Designing a nanobody against the disulfide bond reductase DsbH

The nanobody covers a patch of DsbH from Kordia formed by the end of a helix, the loop that follows it and a neighbouring strand. This surface mixes hydrophobic side chains with acidic and basic ones.

Target sequence: MKFFTTLVFSVFLLCNLHAQKEGKHVKTDSHNLRWYLDYQKAKKVSTELEKPMLLFFTGSDWCGACIELEKNYFSKSAFIKLAEKFVLVELDFPRNEKILRKDYIDDYMMLRKKYNAKGFPTVILLDDLGNVIGRVSGYRGKNTKRIYTNLIKAALEAIL

Starting nanobody: QVKLQESGGGLVQPGESLTLSCAVSVRIFSKRTLGWYRQAPGKQREMVASISSGGTTKYLDSVKGRFTVSRDNTKNTVKLQMNSLKPEDTAIYYCNAYLRLDGTTSNYWGQGTQVTVSS

Predicted starting complex, target first:
């Protein structure tokens, strides 16, 4: 075994194993917002940073209104500027088992019951202590930007 | 709700000293890097001094030897002692409390206090 080939193999293996073993607890969307998948980690970060949380209940592969909300509002500067003030959590309830977040789904189901998130999309705003400071559900068509933005701004102002 | 409150600014002559103080709420004080930033008219805000939770200090090169940052863990305050003040030190001075966890950052800013060094 040549020393060079051993080193390259070890580094490549460690990089691959590192990525697989760490699992993905957060994803970065196409607008550079970080969405936590691991609620327990997000809650810890929210508490320690004293930063409010935004819970997004969605069905990524079946919920048309959720897709419209992401496409027409979550992608826009009005949301992105406000979203940077939150620890964002995506609570996805897909129908396709291949994309189901098996390590996190029990927490998602608990949160759905806890906040009575019957319809999707549902957005719940929490302060860093876990108190509900705002709630909005559904895609509101051309009123979506106004309704969501006004609610999020009001929630932020209430905790300042 | 005010989480950081600066005090101690004012008008002074060149060569004089000022002490800035920042009261920091108890919830955000202990784990954070505390610091002072300044912004002169028409300029970008710049870091002047910082002090980590472990007491490590950093300074802007132009203030080294003249300015001293300190933190008082019993009073939850951060102070900036400014000696040998110069007209170019004229700015609004801001208190900041910074923390980063898991790639997520949190910054709190005070409202600022004016420091004017006459020419």
């Amino acid at each position: 075994m040549k020393f060079f080939t051993t080193l390259v193999f070890s580094v490549f293996l460690l990089c691959n194993l590192h990525a697989q073993k760490e699992g993905k607890h957060v994803k970065t969307d196409s607008h550079n917002l970080r969405w936590y998948l691991d609620y327990q980690k997000a809650k810890k970060v929210s508490t320690e940073l004293e930063k409010p949380m935004l819970l997004f209940f969605t069905g990524s592969d079946w919920c048309g209104a959720c897709i419209e909300l992401e496409k027409n509002y979550f992608s826009k500067s009005a949301f992105i500027k406000l979203a940077e003030k939150f620890v964002l959590v995506e609570l996805d309830f897909p129908r396709n088992e291949k994309i189901l977040r098996k390590d996190y789904i029990d927490d998602y189901m608990m949160l759905r019951k806890k906040y009575n998130a019957k319809g999707f999309p549902t957005v719940i705003l929490l302060d860093d202590l876990g108190n509900v400071i705002g709630r909005v559900s559904g895609y509101r068509g051309k009123n979506t930007k106004r309704i969501y933005t006004n609610l999020i701004k009001a929630a932020l102002e209430a905790i300042l | 709700q005010v989480k950081l409150q600066e005090s101690g600014g004012g008008l002074v002559q060149p060569g004089e000293s000022l002490t800035l103080s920042c009261a920091v709420s108890v919830r955000i004080f202990s784990k954070r890097t505390l610091g002072w930033y300044r912004q002169a008219p028409g300029k970008q805000r710049e870091m002047v001094a910082s002090i980590s939770s472990g007491g490590t200090t950093k300074y802007l090169d132009s203030v080294k030897g003249r300015f001293t940052v300190s933190r008082d863990n019993t009073k939850n305050t951060v102070k900036l002692q400014m000696n040998s003040l110069k007209p170019e030190d004229t700015a609004i001075y801001y208190c900041n409390a910074y923390l980063r966890l898991d790639g997520t950052t949190s910054n709190y800013w005070g409202q600022g206090t004016q420091v004017t060094v006459s020419s």

All structures here, and all verdicts on binding, are computed rather than measured. Residues are numbered sequentially along each chain, not by an antibody scheme.

At the start, the binder's CDR3 loop lies across target Val45, Glu48 and Leu49 on the helix and reaches Arg34 and Tyr36 on the strand. Its CDR1 loop meets target Leu49, Glu50 and Asp128.

1. Can arginine 32 to phenylalanine, in CDR1, be ordered without fear of losing binding? Result: Yes, predicted binding holds steady. Arginine's hydrogen bond to the backbone of target Leu49 disappears, and the ring only grazes target Glu48. New packing by the binder's first two residues may compensate. The starting design remains the running best.

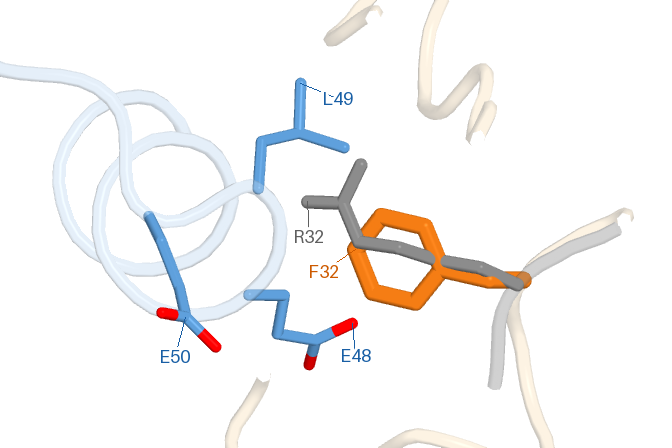
Arginine 32 to phenylalanine near target Glu48, Leu49 and Glu50, with the old side chain gray, the new one orange and target residues blue. Dashes in these pictures mark polar contacts in a single prediction; the text goes by what most predictions agree on, which may be fewer bonds.

2. Does serine 106 to valine, in CDR3, count as a gain-of-binding substitution? Result: No, the predicted loss is large. Serine rests against target Leu49 and hydrogen-bonds to its backbone. Valine lacks the hydroxyl and may be too bulky, though the candidate has no reliable pose to confirm this.

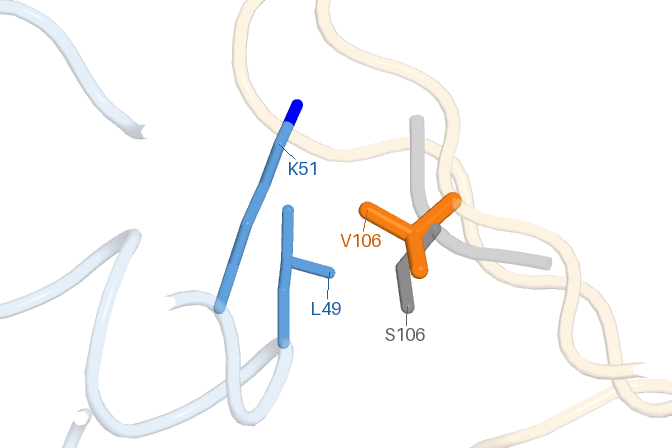
Serine 106 to valine near target Leu49 and Lys51.

3. Do leucine 99 to arginine and leucine 101 to proline, together in CDR3, impair binding? Result: Yes, modelled binding suffers severely. Both leucines touch target Leu49, and binder Leu101 also covers target Val45 and Glu48. The candidate cannot be placed with confidence. Lost hydrophobic contact or a loop distorted by proline could be responsible.

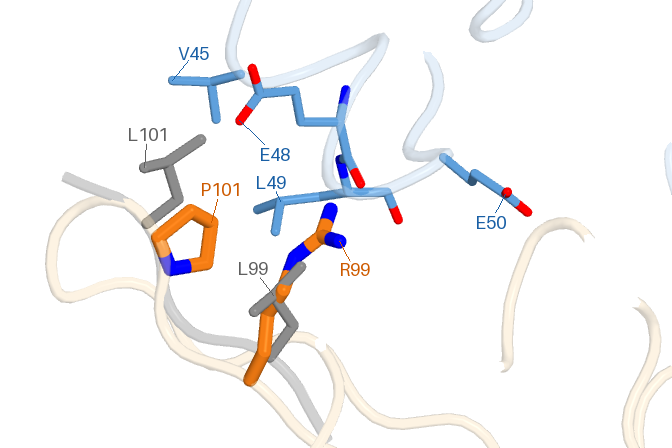
Leucine 99 to arginine and leucine 101 to proline, laid onto the earlier pose, near target Val45, Glu48, Leu49 and Glu50.

4. Do glycine 103 to aspartate and serine 106 to threonine, both in CDR3, give the target a stronger partner? Result: No, a far weaker one is predicted. No trustworthy pose emerges. Threonine keeps a hydroxyl but branches like valine, suggesting crowding beside target Leu49. Replacing the glycine, which only brushes target Arg34, may also contribute.

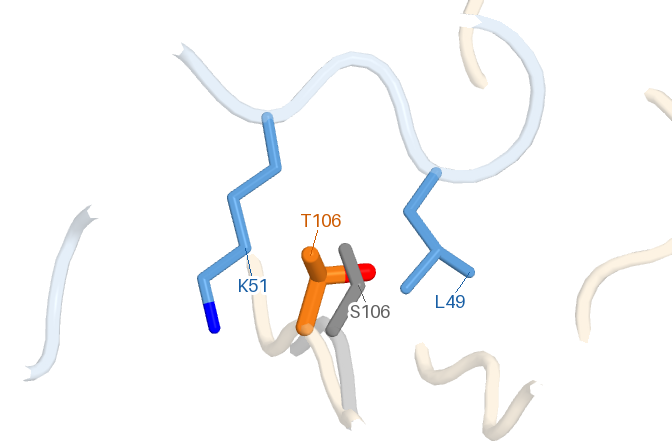
Serine 106 to threonine near target Leu49 and Lys51.

5. Can arginine 32 to isoleucine be ordered without risking binding? Result: No, binding is expected to drop sharply. The arginine that bonds to the backbone of target Leu49 is gone, and the pose becomes uncertain. Since phenylalanine is tolerated, isoleucine's branched shape is a likelier cause than the missing bond.

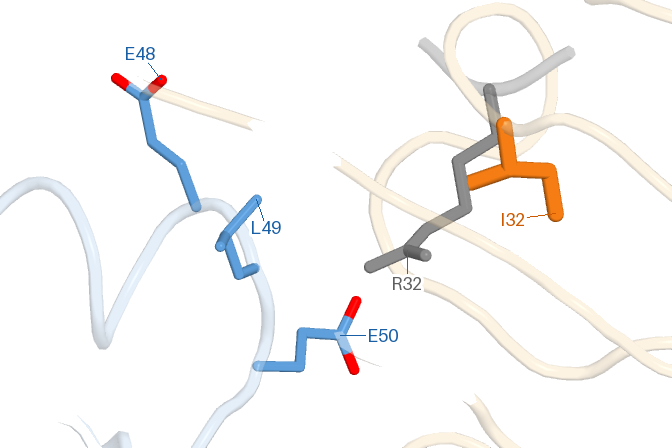
Arginine 32 to isoleucine near target Glu48, Leu49 and Glu50.

6. Do threonine 104 to glutamate and serine 106 to alanine, in CDR3, make a gain-of-binding candidate? Result: Yes, it gains predicted binding. Position 104 trades a hydrogen bond to target Tyr36 for salt bridges with Arg34 and Lys51, while lying against Tyr36 and Val45. Binder Ala106 loses serine's hydrogen bond but stays against target Leu49. Binder Arg32 and Tyr108 gain bonds to the target backbone. Neither substitution can be credited alone, and both enter the running best.

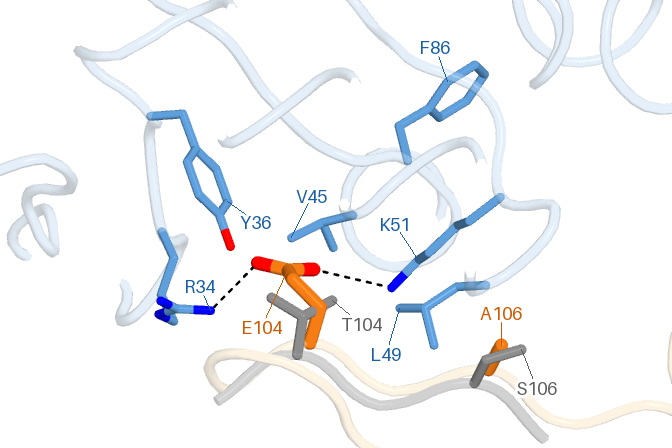
Threonine 104 to glutamate and serine 106 to alanine near target Arg34, Tyr36, Val45, Leu49 and Lys51.

7. Does arginine 27 to leucine, in CDR1, impair binding? Result: Yes, computed binding is impaired. Leucine still touches target Glu50 but cannot form arginine's salt bridges to Glu50 and Asp128, so this acidic pair probably favors a positive partner. Binder Asp102 also shifts, losing target His25 and gaining a salt bridge to Lys41.

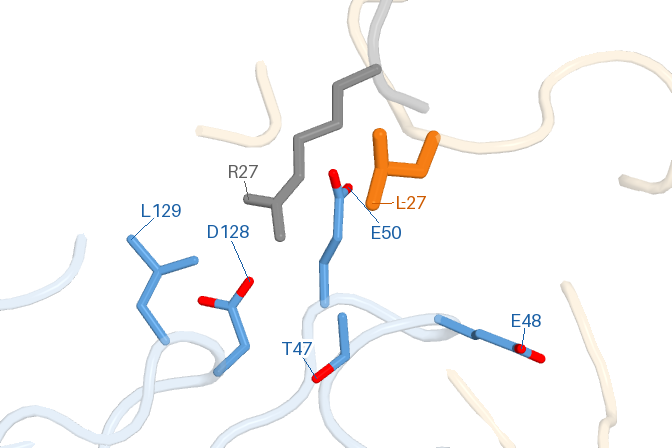
Arginine 27 to leucine near target Thr47, Glu50 and Asp128.

8. Does isoleucine 28 to leucine, in CDR1, give the target a stronger partner than the running best? Result: Yes, a stronger one is predicted. Isoleucine hardly reaches target Glu50, whereas leucine settles against Glu48. Binder Arg27 gains hydrogen bonds to target Thr47 and Glu50, and binder Val2 now touches that glutamate. Moving the side chain's branch point seems to seat the loop better. Leu28 is carried forward.

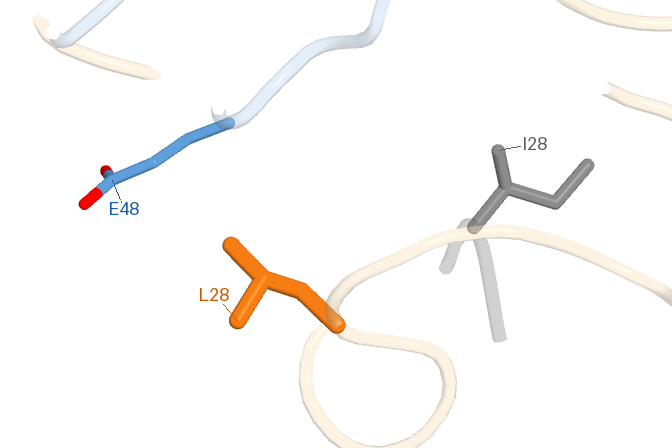
Isoleucine 28 to leucine near target Glu48, with the old binder laid onto the new pose.

9. Is arginine 32 to tryptophan a gain-of-binding substitution? Result: Yes, modelled binding rises. A hydrogen bond to the backbone of target Glu48 gives way to packing against Leu49, and binder Lys31 gains a salt bridge to target Glu48. The broad ring plausibly covers the leucine in a way that phenylalanine and isoleucine, tried in the starting design, do not. Trp32 joins the running best.

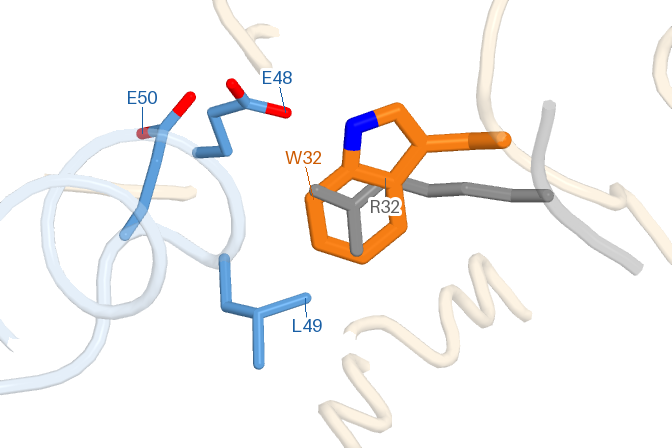
Arginine 32 to tryptophan near target Glu48, Leu49 and Glu50.

10. Does leucine 99 to arginine, on its own, impair binding? Result: No, predicted binding is left intact. Arginine keeps contact with target Leu49 and bonds to Glu48, but binder Lys31 loses its salt bridge there, apparently an even trade. This points toward proline as the problem in candidate 3, although the background differs. Leu99 stays.

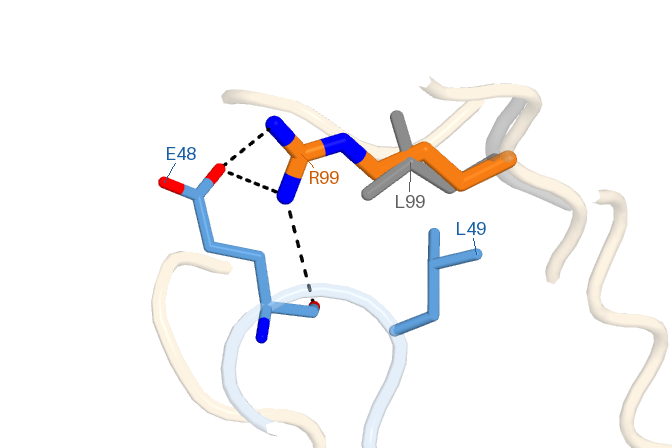
Leucine 99 to arginine near target Glu48 and Leu49.

11. Does threonine 105 to alanine, in CDR3, give the target a stronger partner? Result: No, an equivalent one is expected. This position hydrogen-bonds to target Lys51 through its own backbone, which alanine preserves. The running best is unchanged.

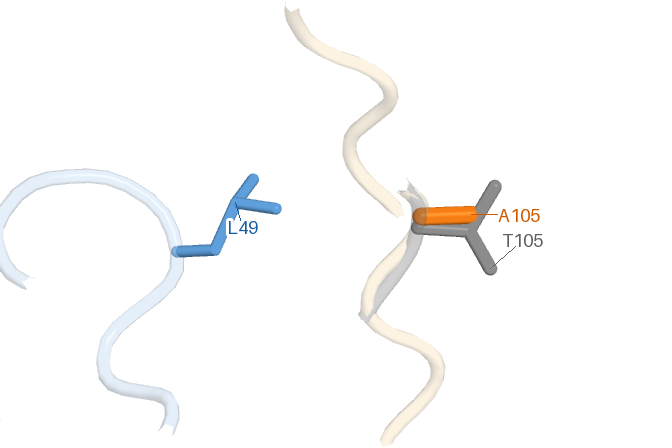
Threonine 105 to alanine near target Leu49.

12. Can leucine 28 to arginine be ordered without sacrificing binding? Result: Yes, computed binding holds steady. Arginine lies against target Glu48 as leucine does and adds a salt bridge with no evident benefit, so packing may matter more than charge here. Leu28 stays.

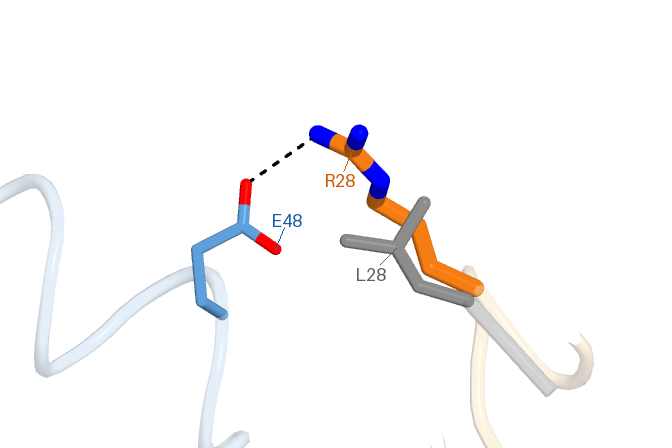
Leucine 28 to arginine near target Glu48.

13. Does tyrosine 108 to histidine, in CDR3, count as a gain-of-binding substitution? Result: No, the predicted effect is neutral. Tyrosine hydrogen-bonds to the backbone of target Leu49 and Glu50. Histidine keeps the first bond and leans on Glu50, which seems sufficient even though binder Leu28 loses its packing on target Glu48. Tyr108 stays.

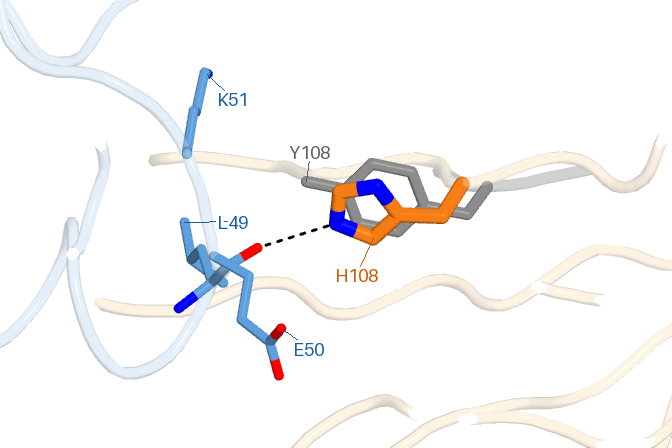
Tyrosine 108 to histidine near target Leu49, Glu50 and Lys51.

14. Does glycine 103 to glutamate impair binding? Result: Yes, predicted binding falls steeply. Glutamate gains a salt bridge to target Arg34, but binder Asp102 leaves target His25 and pairs with Lys41, while binder Leu28 comes off target Glu48. The loop may need glycine's flexibility, which would also fit candidate 4.

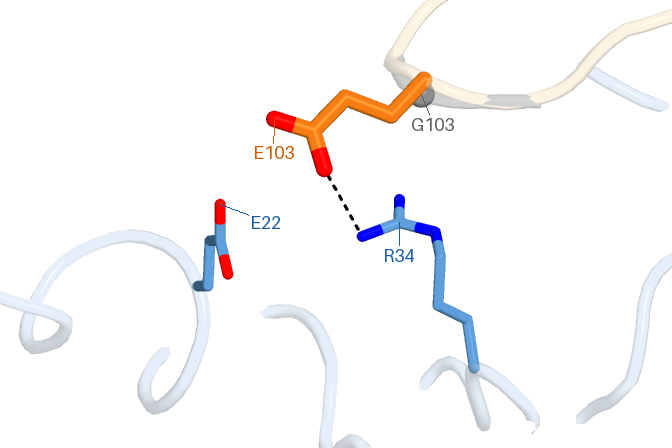
Glycine 103 to glutamate near target Glu22 and Arg34.

15. Does aspartate 102 to tyrosine, in CDR3, give the target a stronger partner? Result: No, a much weaker one is predicted. Aspartate hydrogen-bonds to target His25 and Tyr36 and forms a salt bridge with Arg34. Tyrosine instead lies against target Lys41, Lys44 and Val45, and binder Glu104 loses its bridge to target Lys51. The new packing apparently cannot replace the polar network.

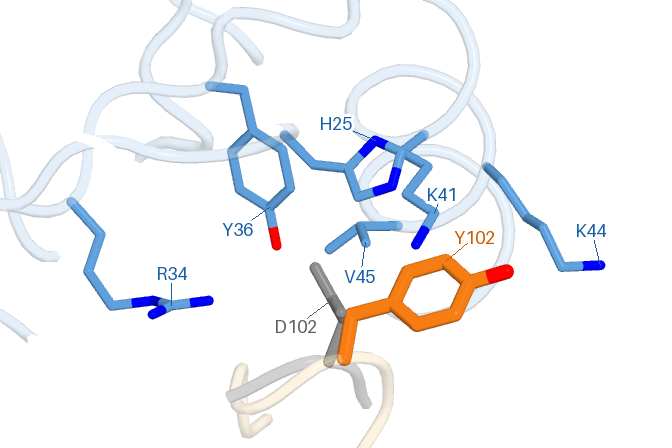
Aspartate 102 to tyrosine near target His25, Arg34, Tyr36, Lys41, Lys44 and Val45.

16. Can glutamate 104 to valine be ordered without fear of losing binding? Result: No, binding is expected to drop. Valine touches target Tyr36, Val45, Leu49 and Lys51 but forfeits the salt bridges to Arg34 and Lys51, suggesting that negative charge is worth more here than extra packing.

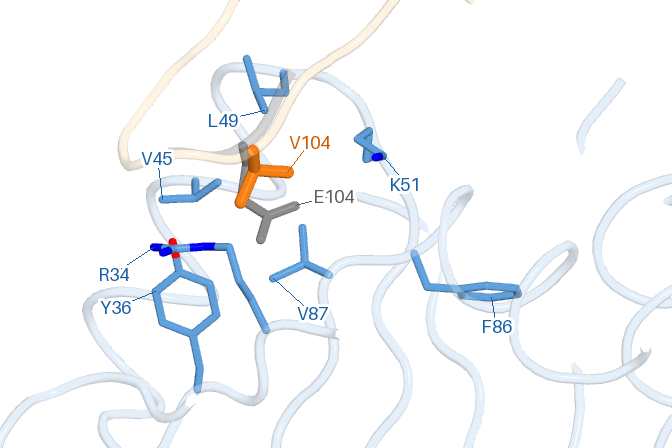
Glutamate 104 to valine near target Arg34, Tyr36, Val45, Leu49 and Lys51.

The overall best is candidate 9, which carries isoleucine 28 to leucine, arginine 32 to tryptophan, threonine 104 to glutamate and serine 106 to alanine. Its interface is modelled with confidence, and its predicted binding is far better than the starting design's.

Final nanobody: QVKLQESGGGLVQPGESLTLSCAVSVRLFSKWTLGWYRQAPGKQREMVASISSGGTTKYLDSVKGRFTVSRDNTKNTVKLQMNSLKPEDTAIYYCNAYLRLDGETANYWGQGTQVTVSS

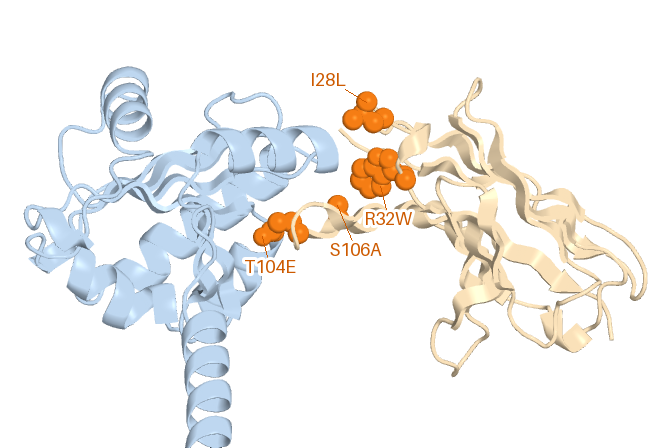
The final complex, with the target pale blue, the binder pale orange and side chains that differ from the start as orange spheres.

What does this target want from a binder? The predictions favor acidic side chains at binder positions 102 and 104, facing target Arg34 and its neighbours His25, Tyr36 and Lys51, and an arginine at 27, facing target Glu50 and Asp128. Between these charged anchors, they favor covering target Val45, Glu48 and Leu49 with binder Leu101, Trp32 and either leucine or arginine at 28 and 99. Binder position 105 tolerates alanine, and 108 tolerates histidine.

The predictions also favor keeping glycine at binder position 103 and a small residue at 106. They argue against side chains that branch next to the backbone at 28, 32 and 106, against swapping the charged anchors for hydrophobic residues, and probably against proline at 101.